This site on the M67 family metallopeptidase from Govania unica poses a problem of mixed chemistry. Leucines, a valine and aromatic rings lie among arginines and acidic side chains, so a binder must cover nonpolar surface without stranding nearby charges. The binder examined here was a 122-residue nanobody (VHH).

Target sequence: MTLSLSLSDRQQIAEAAQAAFPQECCGLLIGTDGRVNRVVAARNLRAEPDRFELDPALHLKIQRELRGTAERVIGHYHSHPNGHALPSQVDLAEAYDPGLVWVIAATDGQAVEIAAFEFDGTEFKALALTP

Starting nanobody: EVQLQASGGGFVQPGGSLRLSCAASGSTISRHSIGWFRQAPGKEREFVSAITSDGGGTSYYADSVKGRFTISRDNSKNTVYLQMNSLRAEDTATYYCAPLGFLFSNRGDGYWGQGTQVTVSS

Predicted complex (target, then binder):
Amino acid sequence: MTLSLSLSDRQQIAEAAQAAFPQECCGLLIGTDGRVNRVVAARNLRAEPDRFELDPALHLKIQRELRGTAERVIGHYHSHPNGHALPSQVDLAEAYDPGLVWVIAATDGQAVEIAAFEFDGTEFKALALTP
Amino acid sequence: EVQLQASGGGFVQPGGSLRLSCAASGSTISRHSIGWFRQAPGKEREFVSAITSDGGGTSYYADSVKGRFTISRDNSKNTVYLQMNSLRAEDTATYYCAPLGFLFSNRGDGYWGQGTQVTVSS
Repeated sequence: MTLSLSLSDRQQIAEAAQAAFPQECCGLLIGTDGRVNRVVAARNLRAEPDRFELDPALHLKIQRELRGTAERVIGHYHSHPNGHALPSQVDLAEAYDPGLVWVIAATDGQAVEIAAFEFDGTEFKALALTP
Repeated sequence: EVQLQASGGGFVQPGGSLRLSCAASGSTISRHSIGWFRQAPGKEREFVSAITSDGGGTSYYADSVKGRFTISRDNSKNTVYLQMNSLRAEDTATYYCAPLGFLFSNRGDGYWGQGTQVTVSS
């Protein structure tokens, strides 16, 4: 299973993760099945370094803008300042919808590792990133 | 799965106040980040306020309601409240409460429940 995520979008996510350190960044993934067309940075409502809550006003605004188009919100990204590019127990507890894409940017403030996952309703399955 | 019921709406004059309630069942309300949303006839649903999960919670407000509305949580009653002061005609809408993660769901308008009507009119 693969996810198309351009090098430009990966760079945007990495920069957001670096800028938010030691807090989490987050944002929306816009595209179609298996393909991210662009990312939209969002305010994280949480100050804690191990969780995020994506700004709901932005989320509604984007969904409204996408209505009637071929694109949708296919998932979100967030960062892990602990340096682990894997879903946490907090991430699992917050996973509701099967098929939602999760992009995780692990960082120590300098280097960033990006990994992608899909929630299947029970567990996260890794997605191989392609440009 | 948490189930949320909004209540407390009514008719009020401009400048008046109302308090809405979002009562939870099936889960403890403090485990969820809860949002208030509203929809006026012929308009899109919009964000009003949110309180994050955890013990204390952090409160957030849309610019249009800052300084007039206050969100709070009472864990002993398993309920989130929205205190609405200095109400204006523009606040007239059906108000809904939901977990913030709900926005990623594609389950349709019926999933939002009935909501509670607030009407601000002289």

All structures and binding effects below were computed, and none was measured. Numbering is sequential along each chain rather than by an antibody scheme. Substitutions are always in the binder, and the baseline is the best design at each point, initially the starting nanobody.

## Step 1

L103N+F104Y+S105R gave a large predicted loss. In CDR3, L103 had covered target P56, H59 and L60, while F104 lay against target L28, H59, V73, H76 and L100. N103 moved to target Y96, and Y104 kept only H59. A salt bridge from R105 to target D97 apparently could not offset the lost packing.

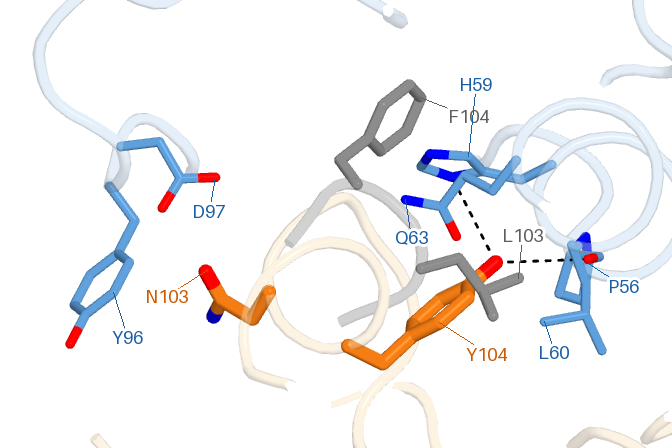
F104Y and L103N near target P56, H59, L60 and Y96, with the old binder laid onto the new pose (old side chains gray, new orange, target blue). Dashes in these pictures mark polar contacts in a single prediction; a bond that most other predictions lack is treated as absent in the text.

## Step 2

D54M+L100F+F104I+S105G was predicted to be strongly deleterious. M54 in CDR2 gave up the aspartate's salt bridges to target R46 and R51. The binder adopted a different pose, with F100 on target H59 and L60, and I104 on Q63, away from the hydrophobic patch that F104 had covered.

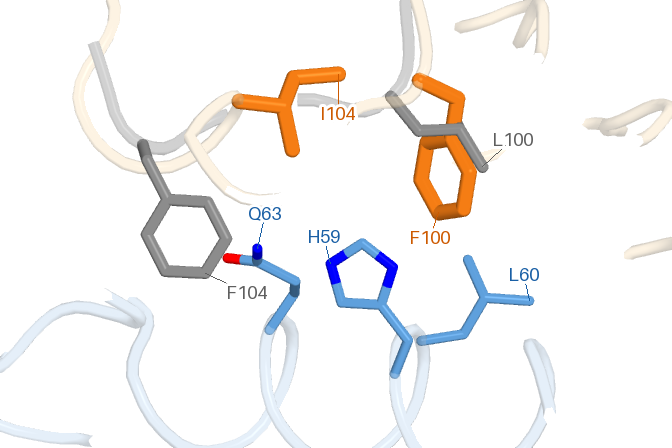
F104I and L100F near target H59, L60 and Q63, with the old binder laid onto the new pose.

## Step 3

H32Y+G101K+F104P produced a predicted loss. Y32 in CDR1 reached target Y96, and K101 formed salt bridges with target E53 and E94. However, P104 only grazed target Q63 and the pose shifted, suggesting that the new contacts did not replace the ring's packing.

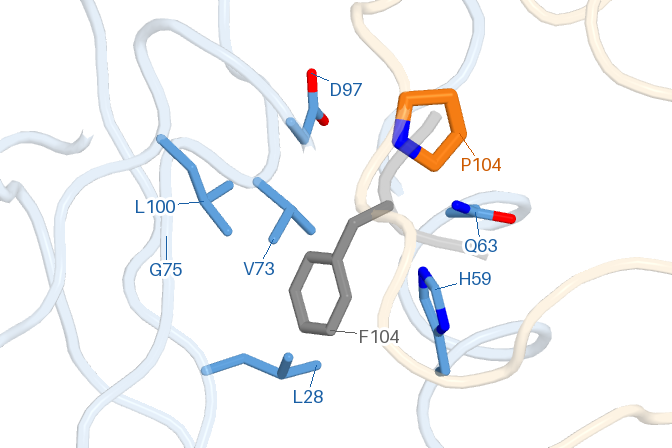
F104P beside target L28, H59, Q63 and V73.

## Step 4

H32Y+G101F+F104Y produced a predicted gain and became the baseline. Y32 and F101 both packed against target Y96, where histidine and glycine had made no steady contact, and binder R31 added packing and a backbone hydrogen bond there. Y104 retained most of the phenylalanine's contacts. Enclosing Y96 plausibly helped, although no substitution was isolated.

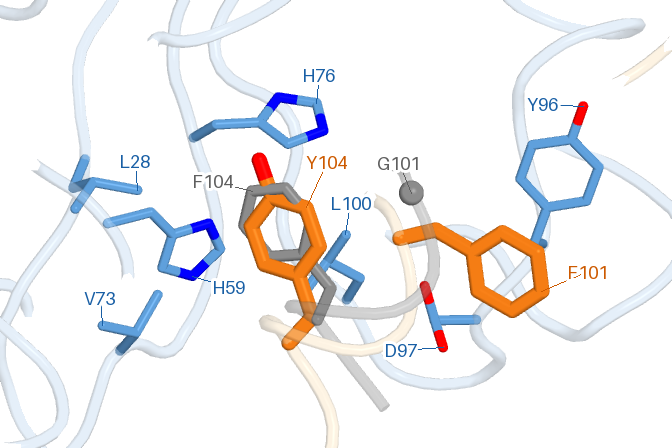
F104Y and G101F with target H59, V73, H76 and Y96.

## Step 5

For Y32V+L100Y+Y104W, the prediction was a large loss. W104 touched more of the hydrophobic patch, and Y100 kept the leucine's partners, target E53 and P56. But V32 and R31 both lost target Y96, and binder D54 lost its salt bridge to R46. Extra bulk seemingly did not compensate.

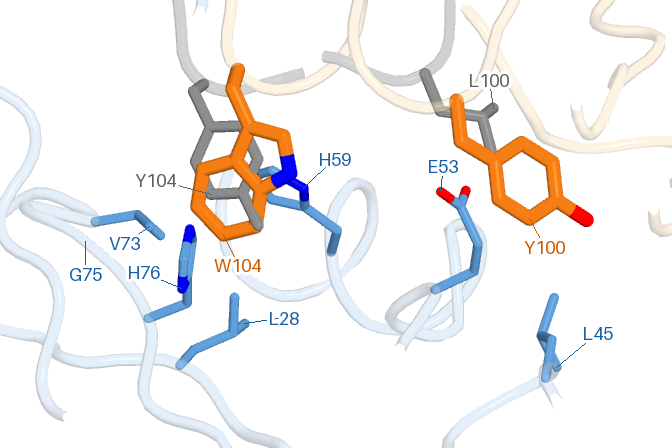
Y104W and L100Y with target L28, E53, H59 and V73.

## Step 6

R31L+S33K+L103Q+Y104T was predicted to be highly deleterious. L31 left target Y96, Q103 left the helix bearing P56 and H59, and T104 made no steady contact. In the shifted pose, K33 paired with target E53 and E94, but new salt bridges again accompanied lost nonpolar packing.

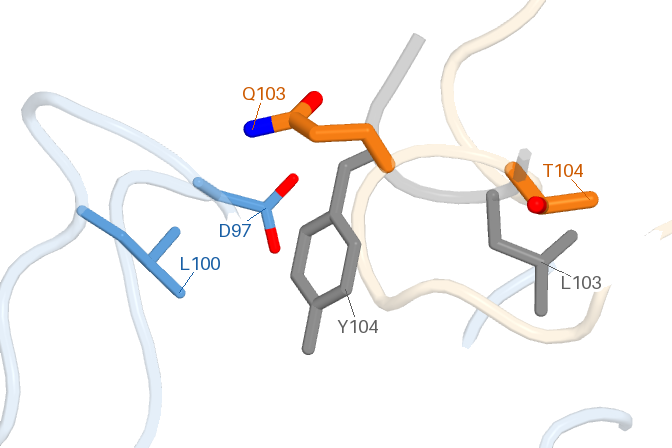
Y104T and L103Q near target D97 and L100, with the old binder laid onto the new pose.

## Step 7

T58K+S105F+R107Y+G108D gave a predicted gain and was carried forward. None of the replaced residues had held a steady contact. F105 now packed on target D97 and Y107 brushed R67, while K58 and D108 remained unengaged. The new packing may have helped, as may a more negative CDR3 near target R64 and R67.

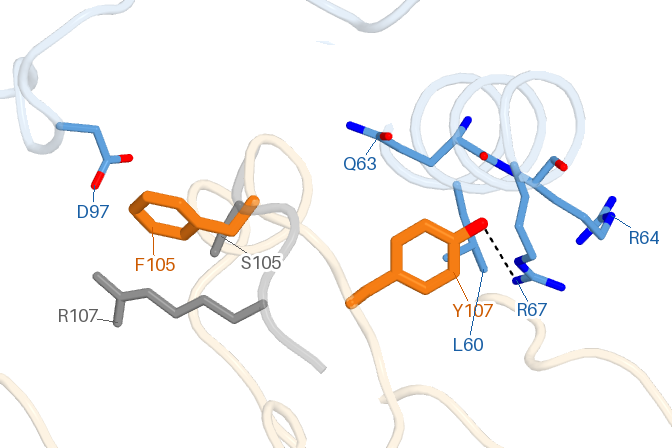
S105F and R107Y near target Q63, R64, R67 and D97.

## Step 8

Y107W was predicted to be neutral and was not retained. Where tyrosine had only brushed target R67, tryptophan packed on R67 and Q63 and hydrogen-bonded to Q63. These added contacts do not explain the unchanged outcome.

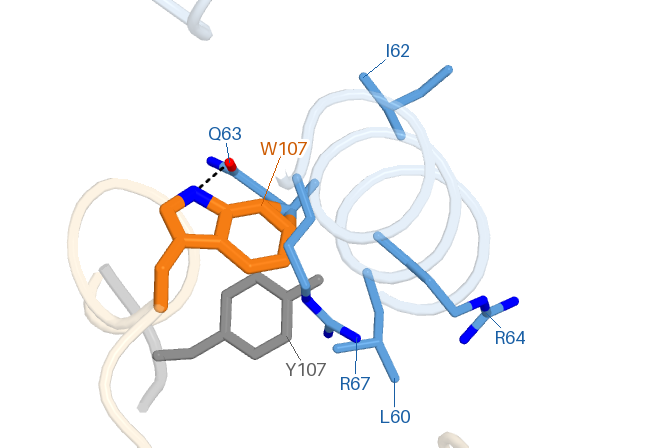
Y107W beside target Q63 and R67.

## Step 9

A50L+G55Y+L103F made essentially no predicted difference, and the baseline stood. The pose shifted: F103 left the target helix for a backbone hydrogen bond to D97, and Y55 made no steady contact. L50 in CDR2 took over packing on target E53 and P56 from binder L100, so gains and losses may have cancelled.

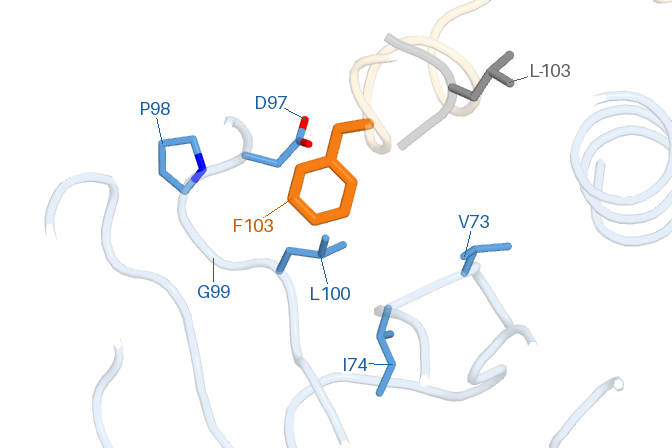
L103F near target V73, D97 and L100, with the old binder laid onto the new pose.

## Step 10

A large predicted loss followed R31I+L103A+Y104P. No reliable binding arrangement emerged, so new contacts could not be assigned. The substitutions removed the side chains covering the target helix and hydrophobic patch, and proline may also have constrained CDR3.

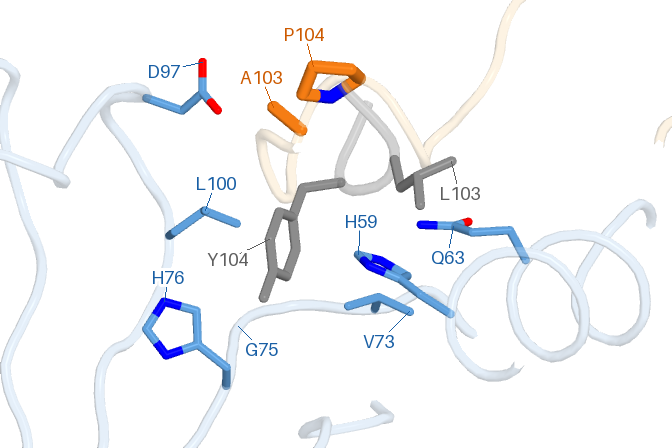
Y104P and L103A near target H59, Q63, V73 and H76, with the variant laid onto the earlier design's pose.

## Step 11

F101Y was predicted to be neutral, leaving the baseline unchanged. Both rings packed on target Y96 and D97, and the added hydroxyl found no hydrogen-bond partner on the target.

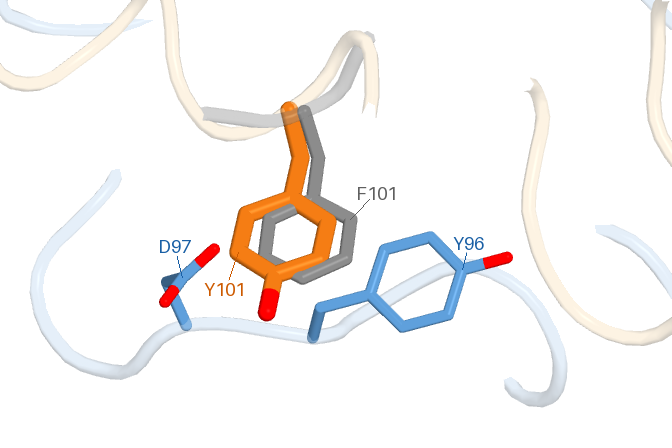
F101Y beside target Y96 and D97.

## Step 12

Y104G alone caused a predicted loss. Glycine gave up the packing on target H59, V73, H76 and L100, and the backbone hydrogen bond from binder R31 to Y96 also disappeared. This single substitution supported a role for the ring in anchoring CDR3.

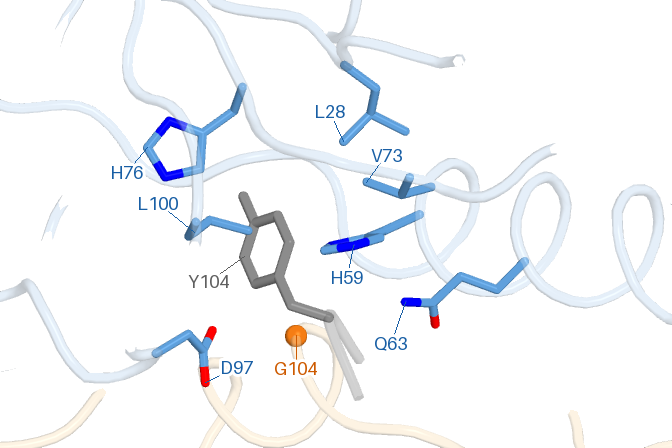
Y104G near target H59, V73, H76 and L100.

## Step 13

R31S+L100K+Y107V was predicted to be severely deleterious, and the binder could not be placed with confidence. Binder L100 had packed on target E53 and P56. Lysine might complement the glutamate but would suit the nonpolar proline poorly, though its effect was not separated from the others.

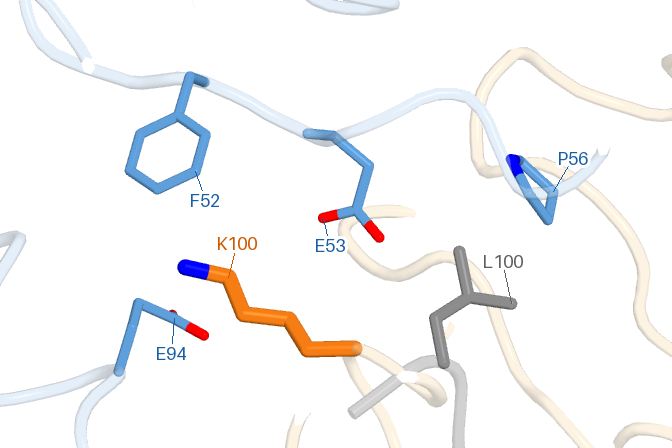
L100K near target F52, E53, P56 and E94.

## Step 14

S33K+L100N+L103H+F105K led to a large predicted loss. As the pose shifted, N100 and K105 made no steady contact, and H103 moved from the target helix to D97. K33 replaced serine's hydrogen bond to target E53 with salt bridges to E53 and E94, apparently a poor return for removing so much nonpolar surface.

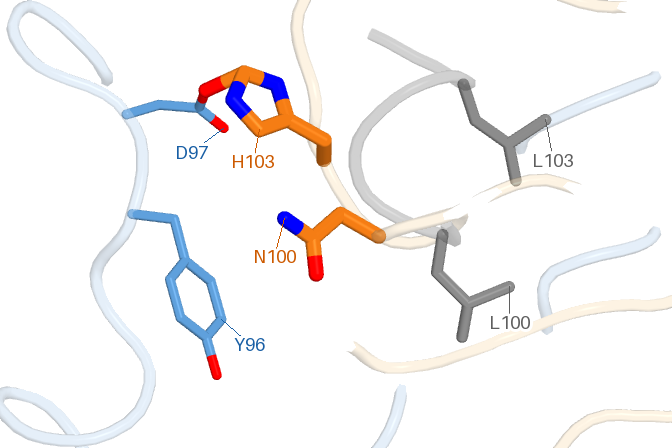
L103H and L100N near target Y96 and D97, with the old binder laid onto the new pose.

## Step 15

L103S was predicted to be deleterious. Serine abandoned target P56, H59 and L60 to hydrogen-bond with D97, and in the shifted pose binder Y104 lost H59 and H76. Leucine therefore appeared to help seat its neighbour as well as cover the helix.

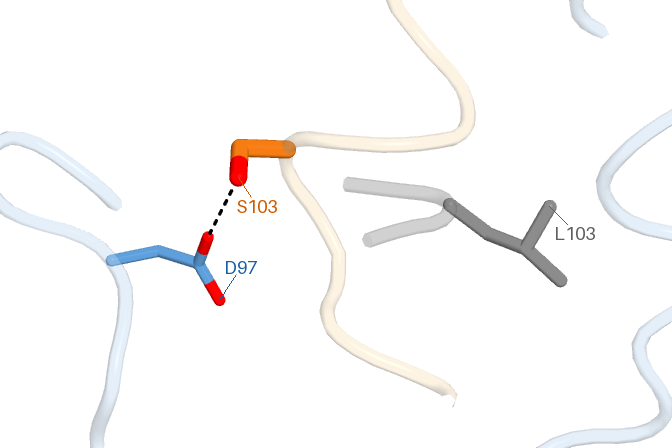
L103S near target D97, with the old binder laid onto the new pose.

## Step 16

F101H was predicted to be beneficial and was retained. Histidine preserved the packing on target Y96 and D97 and added a hydrogen bond to D97, while binder R31 regained its packing on Y96. A ring nitrogen probably offered the carboxylate a better-placed donor than the tyrosine hydroxyl of step 11.

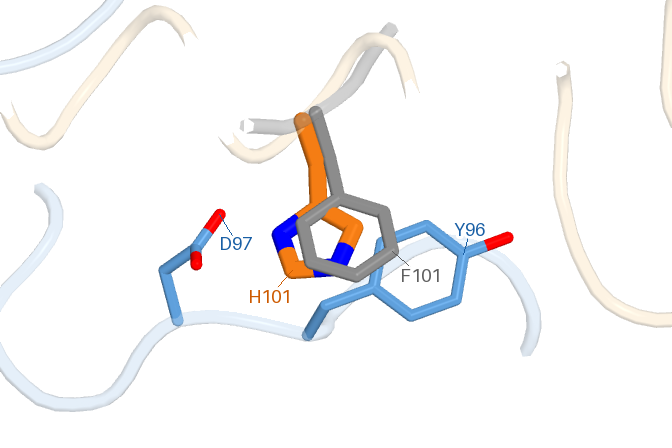
F101H beside target Y96 and D97.

## The final design and the target's preferences

The best design was that of step 16, carrying H32Y+T58K+G101H+F104Y+S105F+R107Y+G108D relative to the start. It showed a large overall predicted gain and a confidently modelled interface.

Final nanobody: EVQLQASGGGFVQPGGSLRLSCAASGSTISRYSIGWFRQAPGKEREFVSAITSDGGGKSYYADSVKGRFTISRDNSKNTVYLQMNSLRAEDTATYYCAPLHFLYFNYDDGYWGQGTQVTVSS

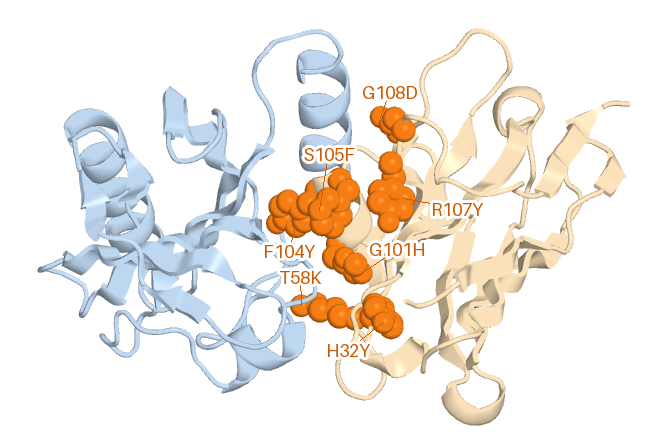
The final complex, with the target pale blue, the binder pale orange and side chains that differ from the start as orange spheres.

The predictions favored a hydrophobic CDR3 core: phenylalanine or tyrosine at 104 against target H59, V73, H76 and L100, leucine at 103 on the helix, and leucine at 100 on target E53 and P56. Single substitutions supported 103 and 104, whereas 100 changed only in combinations. Around target Y96 and D97, they favored R31 and rings at 32, 101 and 105, with histidine at 101 supplying both packing and a hydrogen bond.

Elsewhere, the final model paired binder S33 with target E53, D54 with R46 and D108 with R67, while framework F37, F47 and Y60 covered target L60, P56 and L45, respectively. The predictions disfavored small or polar replacements in the core, even when salt bridges appeared elsewhere, and gave no reward for simply enlarging the ring at 101 or 107.